Computed variants of a 64-residue minibinder against chorismate pyruvate-lyase from Elstera cyanobacteriorum

The target is chorismate pyruvate-lyase from Elstera cyanobacteriorum.

Target sequence: MPWSLSLPSDASPLTVRWLTATGALTAHLETLGRVRLQVLRETLGPAAPDETAGPAAAAPGRYFIREVLMAIDGTPAVAARSLVPDGDGGPWAAVKTLRTTPLAKILYTPETTRTPFAFAALEATMALRGVTRPFIDGEHALLARRSVFTRAGVPILVSEAFLPGFWAIAA

Starting binder sequence: MAEVEWYAFEAINYASMLQEHIENFLKHPPKDPKERKEWVKLAKLYVKDFLDALEELEKALEAL

Here is the predicted structure of the unmutated complex.
């Protein structure tokens, strides 16, 4: 499923509730259990081809790319990916030093706007590029959402893919 | 065992980040002296993160 502003018409109420939940995803996840975060990858590189097309897309260019895993009670639940324009300083400089702090801690300020969510079903290897973890299985599609946050005219792309463990917990 | 796996994966992730950081350097070495200095600083940070993860792994193993 390519990136779209709509979830499939046959999406379950559970799917609709979680993929359209506004505000800090980590806060929503904490209602299910203890949330912990690991940094999976940080690198400089281009946006992926699907990230430059469709709704809530990034411009072509070079980005600081940060990928994190959020686990609930030790179970991998959400993989998140952010694309921050490469450059010195700027309104998103704190992303480069977040370490294990959730991105949500710096996203929601009065100076920051966000596009509506776009949704996709991603192959696991596309959602978590370069990550080697046992929970990644290329045979299963992952439901994902993304939006573009803008602060002082500078956009970042944030996407979250919901892993099989999340659906097991949330059911 | 869940804490052992958590910190083992953390260590793997930082080792992989360091490896990719060095591979990118070999492909596209920074030309500017300021960029070279920042490159080294980040490489050292990944080493520190790896060692920190090993310390937590050691504690988790001792708690078994």
């Amino acid at each position: 499923m390519p990136w779209s502003l709509s979830l499939p018409s046959d999406a379950s109420p559970l799917t609709v509730r979680w993929l359209t939940a506004t505000g800090a995803l980590t806060a929503h996840l904490e209602t299910l259990g203890r949330v912990r975060l690991q940094v999976l990858r940080e690198t400089l590189g281009p946006a992926a081809p699907d990230e430059t097309a469709g709704p809530a897309a990034a411009a072509p260019g070079r980005y600081f790319i940060r990928e994190v895993l959020m686990a609930i009670d030790g179970t991998p639940a959400v993989a998140a990916r952010s694309l921050v324009p490469d450059g010195d300083g700027g309104p998103w400089a704190a992303v480069k030093t977040l370490r294990t702090t959730p991105l949500a801690k710096i996203l929601y300020t009065p100076e920051t706007t966000r596009t509506p969510f776009a949704f996709a079903a991603l192959e696991a290897t596309m959602a978590l590029r370069g990550v080697t973890r046992p929970f990644i299985d290329g045979e299963h599609a992952l439901l994902a959402r993304r939006s573009v946050f803008t602060r002082a005219g500078v956009p970042i792309l944030v996407s979250e893919a919901f892993l099989p463990g999340f659906w097991a917990i949330a059911a | 065992m869940a804490e052992v796996e958590w910190y083992a994966f953390e260590a793997i992730n930082y080792a992989s980040m360091l490896q990719e950081h060095i591979e990118n350097f070999l492909k596209h070495p920074p030309k500017d002296p300021k960029e070279r200095k920042e490159w080294v600083k980040l490489a050292k940070l990944y080493v520190k993160d790896f060692l920190d993860a090993l310390e937590e792994l050691e504690k988790a193993l001792e708690a078994l």

All structures, contacts and changes in binding reported here were computed; none was measured.

The first variant carried Glu20Leu + Asp52Glu on the starting design, the first incumbent. Glu20, on the binder's first helix, formed a salt bridge with target Arg41 and both hydrogen-bonded to and rested against target Thr43. Asp52, on the second helix, had no steady partner. The variant is expected to be a much weaker binder, and the incumbent stood. No reliable placement was obtained, so new contacts cannot be described. Leucine has no charge to pair with Arg41, which probably contributed.

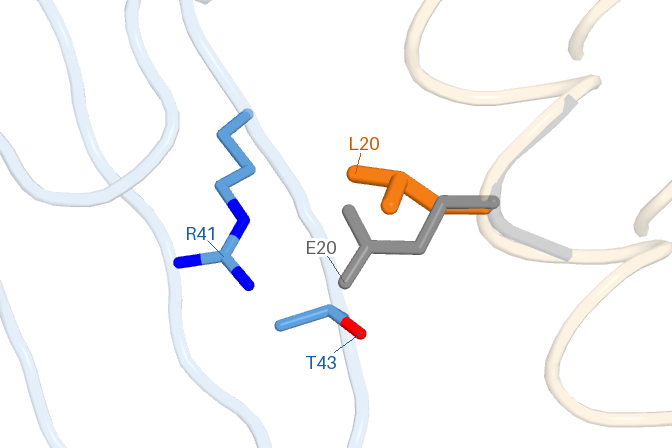
Glu20Leu near target Arg41 and Thr43, with the old side chain in gray, the new one in orange and the target's residues in blue. Throughout, dashed lines are the polar contacts of just the one model drawn; the text counts only contacts that most of the models share.

Trp6Asp + Glu10Asp + Tyr46Val came next. Trp6 lay against target Arg36, Leu37, Gln38 and Ala71, while its backbone hydrogen-bonded to Gln38. Glu10, one turn further along the same helix, also leaned on Gln38, and Tyr46 on helix 2 hydrogen-bonded to target Glu42. The predicted effect is strongly negative, and the starting design was retained. The modelled pose was too uncertain to show what replaced these contacts. A likely factor is that aspartate at position 6 is small and charged where a broad aromatic surface had been.

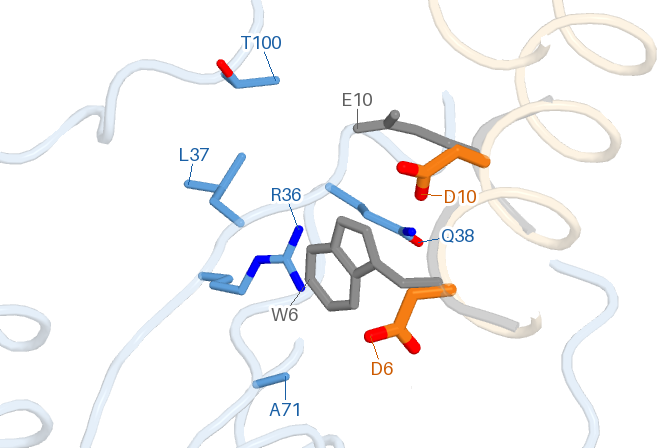
Trp6Asp and Glu10Asp, laid onto the earlier pose, near target Arg36, Leu37, Gln38, Ala71 and Thr100.

Trp6Phe + Phe9Glu was also tested on the starting design. Trp6 made the contacts already described; Phe9 sat against target Arg133 and Pro134. This variant scores far below the incumbent, which was kept. Its placement could not be trusted. Phenylalanine keeps an aromatic ring but offers less surface than tryptophan, a possible part of the loss, although the two mutations cannot be separated.

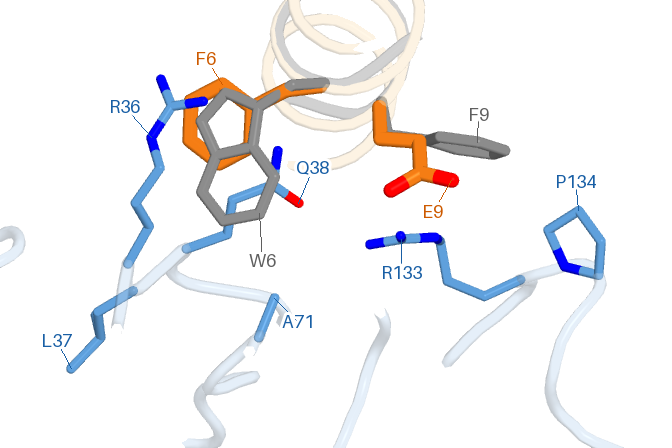
Trp6Phe and Phe9Glu, laid onto the earlier pose, near target Arg36, Leu37, Gln38, Ala71, Arg133 and Pro134.

In Glu3Arg + Tyr14Glu, both mutations fell on helix 1. Glu3 formed a salt bridge with target Arg36, and Tyr14 only grazed Val39 and Thr100. The pair is predicted to be severely damaging, so neither mutation was carried forward. No dependable contacts emerged for the new side chains. Arginine at position 3 would set like charge against Arg36, a plausible source of trouble.

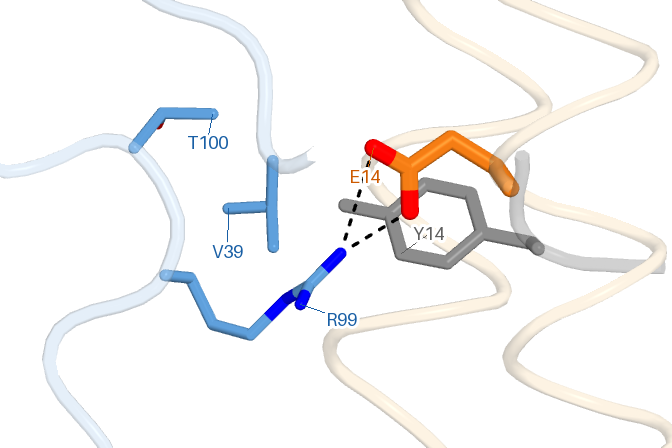
Tyr14Glu near target Val39, Arg99 and Thr100.

Met17Phe + Tyr46Ile + Asp49Glu changed both helices. Met17 nestled against target Val39, Arg41 and Glu42; Tyr46 hydrogen-bonded to Glu42; Asp49 formed a salt bridge with target Arg99. The variant underperforms the incumbent in silico by a wide margin, leaving the starting design in place. The interface was not resolved with confidence. Isoleucine cannot replace tyrosine's side-chain hydrogen bond, which may have hurt, whereas glutamate at position 49 at least preserved the negative charge.

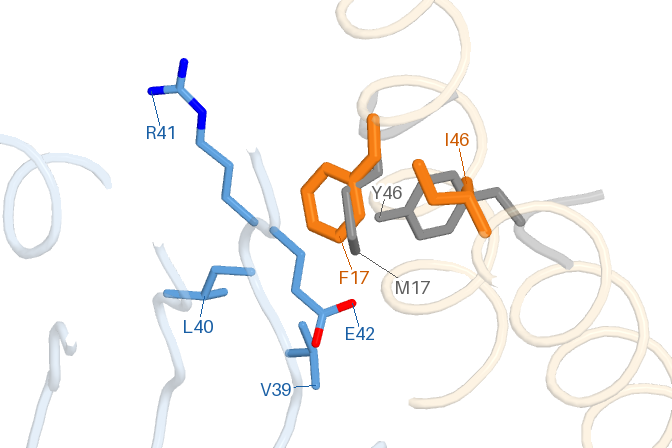
Met17Phe and Tyr46Ile near target Val39, Leu40, Arg41 and Glu42.

Three milder substitutions followed: Phe9Met + Glu10Asp + Met17Leu. The original residues rested against Arg133 and Pro134, against Gln38, and against Val39, Arg41 and Glu42 of the target, respectively. Even so, the combination is expected to be a far weaker binder, and it was set aside. With no trustworthy pose, the contacts do not explain why such similar side chains fared so badly.

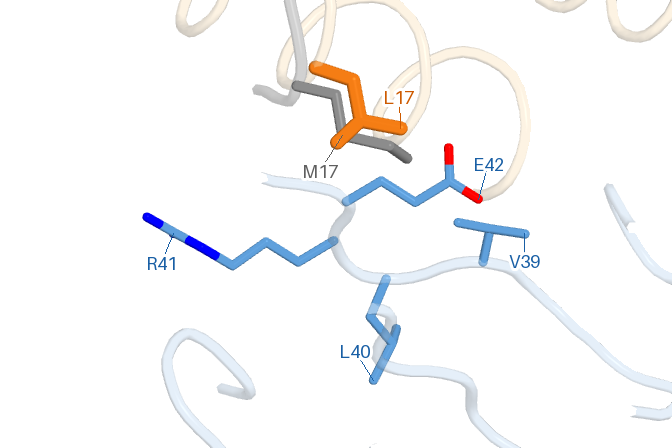
Met17Leu near target Val39, Leu40, Arg41 and Glu42.

Glu10Asp + Asn13Val + Leu45Phe was compared with the same starting design. Glu10 leaned on target Gln38. The Asn13 side chain hydrogen-bonded to Gln38 and to the backbone of Val39, and also touched Leu40. Leu45, on helix 2, had only marginal contact with Arg99. The predicted effect is negative and large, and the incumbent was unchanged. The new contacts remain unknown. Valine's side chain cannot hydrogen-bond, so the loss of Asn13's polar contacts is one candidate cause.

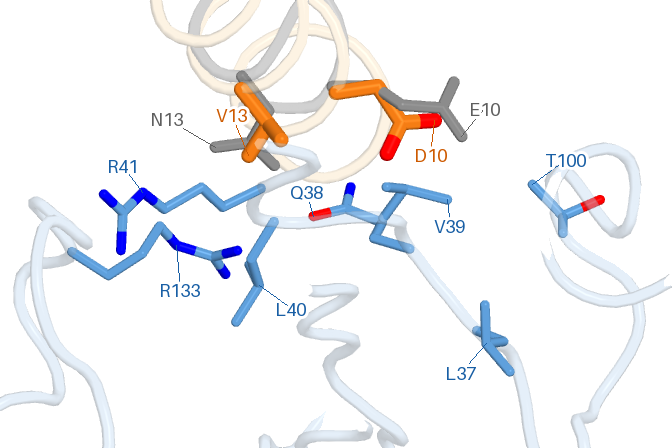
Asn13Val and Glu10Asp, laid onto the earlier pose, near target Leu37, Gln38, Val39, Leu40, Arg41, Thr100 and Arg133.

Trp6Phe + Leu45Val + Asp52Ser returned to position 6, where tryptophan covered Arg36, Leu37, Gln38 and Ala71. Leu45 brushed Arg99, and Asp52 had no steady target contact. The variant scores far below the starting design, which remained the incumbent. Its pose was unreliable. The smaller ring at position 6 may again have mattered, but the other two mutations were not tested apart from it.

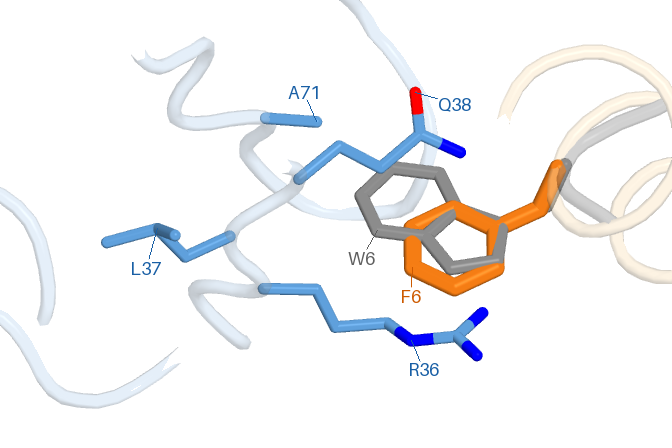
Trp6Phe, laid onto the earlier pose, near target Arg36, Leu37, Gln38 and Ala71.

The next variant was Tyr7Arg + Glu20His + Tyr46Leu. Tyr7 hydrogen-bonded to target Arg36, Glu20 engaged Arg41 and Thr43, and Tyr46 hydrogen-bonded to Glu42. Together the changes are predicted to be highly damaging, and none was adopted. No confident interface was available to inspect. One likely problem is arginine at position 7, which would place positive charge near Arg36.

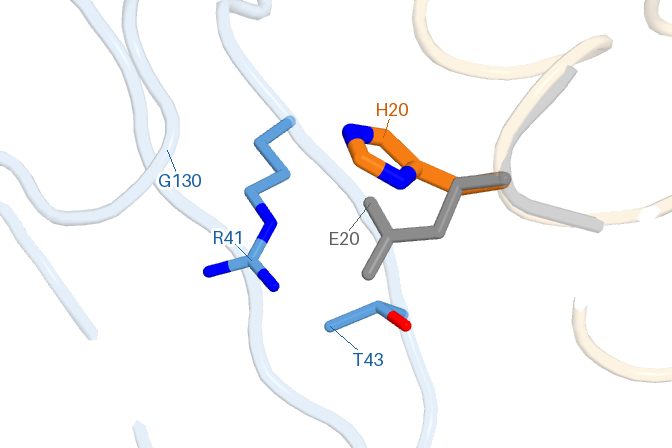
Glu20His, laid onto the earlier pose, near target Arg41, Thr43 and Gly130.

Trp6His + Lys34Asn altered the large aromatic contact on helix 1 and a residue at helix 2 that lay only loosely near target Asp88. It is expected to bind much more weakly than the incumbent, which was kept. The model did not settle on a reliable placement. Histidine is smaller and more polar than tryptophan, so it probably covers the Arg36 to Gln38 stretch and Ala71 less well.

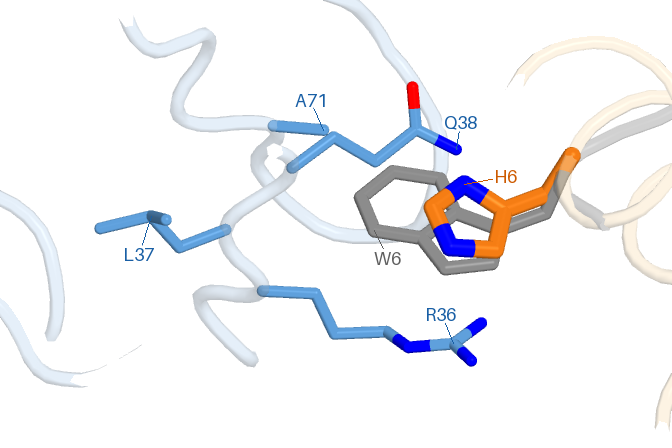
Trp6His, laid onto the earlier pose, near target Arg36, Leu37, Gln38 and Ala71.

Tyr7Leu + Leu45Met + Tyr46Glu removed two tyrosines, one hydrogen-bonded to target Arg36 and the other to Glu42, along with a leucine that lightly touched Arg99. The variant underperforms in silico by a large margin; the starting design stayed the incumbent. Here the new contacts could be read. Leu7 had no steady partner, Met45 rested against Thr97, and Glu46 had only slight contact with Glu42. Phe9 gained contact with Phe135, while Glu20 lost its hydrogen bond to Thr43. Like charges at binder Glu46 and target Glu42 are a plausible penalty.

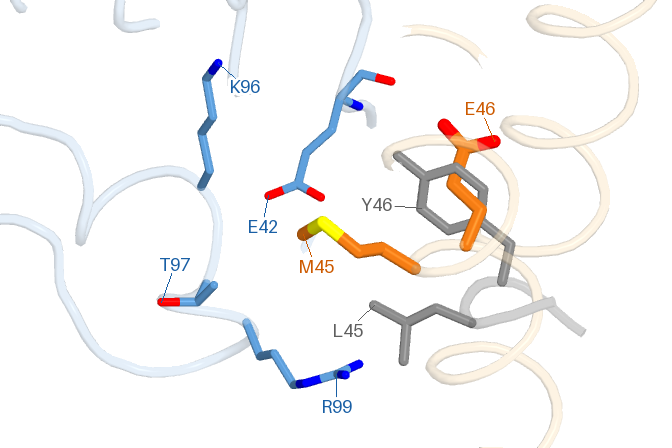
Leu45Met and Tyr46Glu near target Glu42, Lys96, Thr97 and Arg99.

Phe9Arg + Leu61Ile was then made on the starting design. Phe9 sat against target Arg133 and Pro134, whereas Leu61, near the end of helix 2, had no steady contact. This variant outperforms the incumbent in silico and replaced it, so both mutations were carried forward. Arg9 now lay against Gln38, and Ile61 still had no target contact. Elsewhere, Tyr46 also rested against Glu42 and Asp52 formed a salt bridge with Arg99, but Asn13 lost its hydrogen bond to Gln38 and Glu35 came near the like-charged Asp88. The new salt bridge may have helped, though the contacts do not isolate either mutation's contribution.

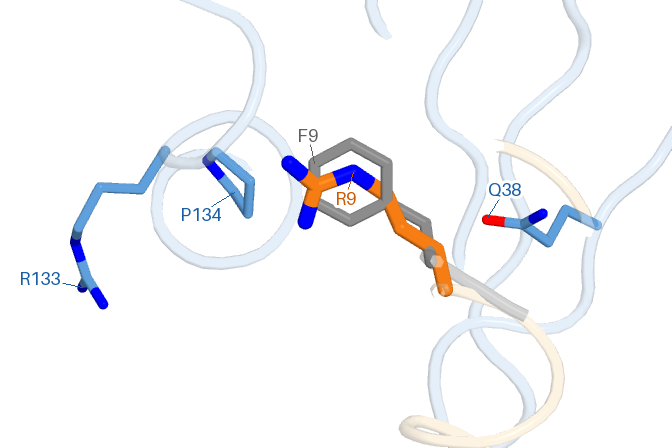
Phe9Arg near target Gln38, Arg133 and Pro134.

On this new incumbent, Ser16Asn + Phe25Tyr + Leu45Gln was tried. Ser16 and Phe25, both on helix 1, had no steady target contact, and Leu45 just reached Lys96. The predicted effect is positive, and all three mutations joined the incumbent. Asn16 and Tyr25 remained without target partners, while Gln45 made a slight contact with Arg99. Met1 gained a backbone-to-backbone hydrogen bond with Gly74 and contact with Pro76; Asp52 lost its salt bridge with Arg99. The Met1 contacts may have contributed, but no single mutation can be credited.

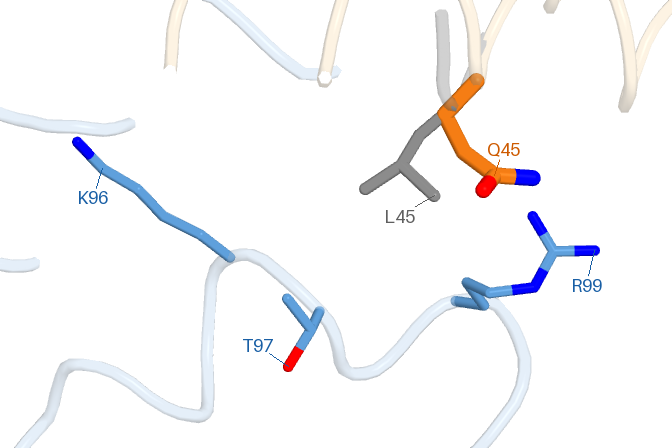
Leu45Gln near target Lys96, Thr97 and Arg99.

Tyr7Glu + Tyr14Ser + Met17Lys was built on the updated design. Tyr7 hydrogen-bonded to Arg36, Tyr14 lightly touched Val39 and Thr100, and Met17 lay against Val39, Arg41 and Glu42. The variant is predicted to be a much weaker binder, and its mutations were dropped. Its contacts could not be assigned. Lysine at position 17 would bring positive charge near Arg41, a possible cost despite the neighbouring Glu42.

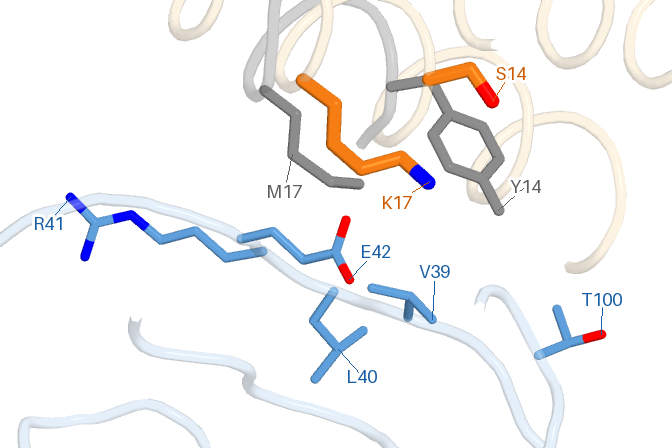
Met17Lys and Tyr14Ser near target Val39, Leu40, Arg41, Glu42 and Thr100.

Glu3Thr + Asn13Val + Asn24Gln affected three helix 1 contacts: the Glu3 salt bridge with Arg36, Asn13's side-chain hydrogen bond to the Val39 backbone and its contact with Leu40, and Asn24's hydrogen bond to Thr43. The combination scores far below the incumbent, which was retained. No dependable pose resulted. Threonine is uncharged and cannot restore the salt bridge, which offers one partial explanation.

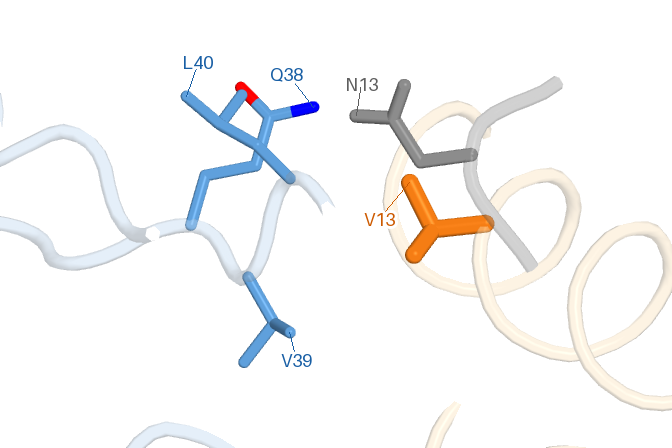
Asn13Val near target Gln38, Val39 and Leu40.

For Glu3Lys + Trp6Asn + Lys34Arg, the old residues were the glutamate paired with Arg36, the tryptophan spread over Arg36, Leu37, Gln38 and Ala71, and a lysine loosely near Asp88. The predicted effect is strongly negative, and the incumbent remained. The binder shifted on the target. Lys3 lay against Asp73 and Gly74; Asn6 hydrogen-bonded to the Gly74 backbone and touched Gly74 and Pro76; Arg34 had no steady contact. Glu10 gained a salt bridge with Arg36, but the Met1 contacts and Tyr7's hydrogen bond disappeared. Lysine's like charge to Arg36 may have favored the shift.

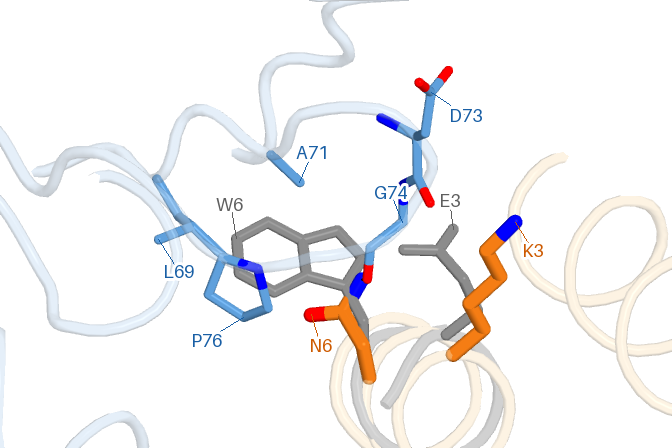
Trp6Asn and Glu3Lys in the new pose, with the old binder laid onto it, near target Leu69, Ala71, Asp73, Gly74 and Pro76.

The last variant was Arg9Ala + Glu10Ser + Asn24Ser. Arg9 now only skimmed Gln38, Glu10 rested against the same residue, and Asn24 hydrogen-bonded to Thr43. The variant is expected to be a weaker binder than the incumbent, though the drop is not among the largest. Ala9 and Ser10 kept their contacts with Gln38, and Asn13 regained a hydrogen bond there. Ser24 had no steady contact, and Glu20 no longer rested against Thr43. Serine's shorter side chain may explain the lost contact at position 24.

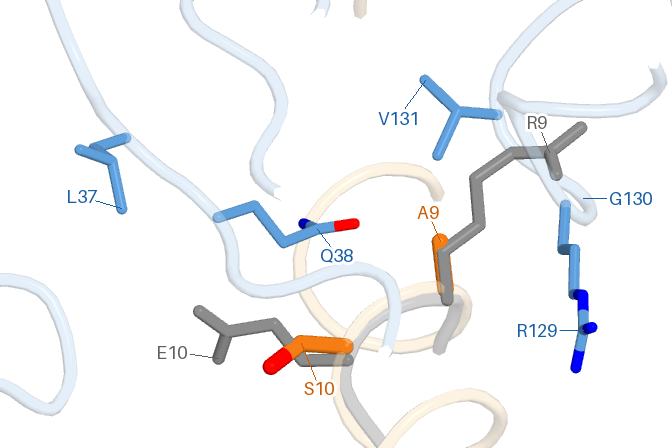
Glu10Ser and Arg9Ala near target Leu37, Gln38, Arg129, Gly130 and Val131.

The best design overall was therefore the starting sequence with Phe9Arg + Leu61Ile + Ser16Asn + Phe25Tyr + Leu45Gln. It is predicted, not shown, to bind better than the start.

Final binder sequence: MAEVEWYAREAINYANMLQEHIENYLKHPPKDPKERKEWVKLAKQYVKDFLDALEELEKAIEAL

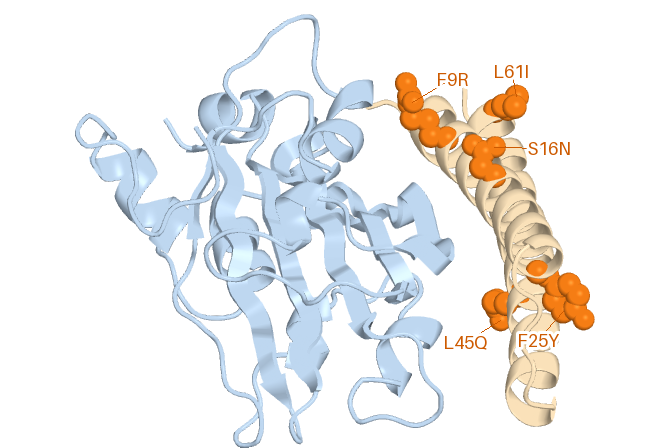
The whole final complex, with the target in pale blue, the binder in pale orange and the side chains that differ from the start as orange spheres.

The predictions favor a helix 1 that presents acidic, aromatic and polar side chains in a set order to target residues 36 to 43. Glu3 pairs with Arg36 and Glu20 with Arg41; every replacement tried at either position lost, and none kept the negative charge. Position 6 favors the broad tryptophan over phenylalanine, histidine, asparagine or aspartate. Tyr7 and Asn13 supply hydrogen bonds to Arg36 and the Val39 backbone, Met17 supplies uncharged contact, and Asn24 reaches Thr43. On helix 2, Tyr46 engages Glu42 and Asp49 pairs with Arg99.

These lessons remain provisional, because every variant combined mutations. Shape appears to matter as well as charge, since losing combinations included Glu10Asp, Met17Leu and Asp49Glu. Positions 9 and 45 accepted polar replacements in the improved designs, but that does not make every substitution there safe. What the predictions advise against is positive charge facing Arg36, loss of the acidic partners of Arg36 and Arg41, a small or polar residue in place of Trp6, and changing several contact residues at once.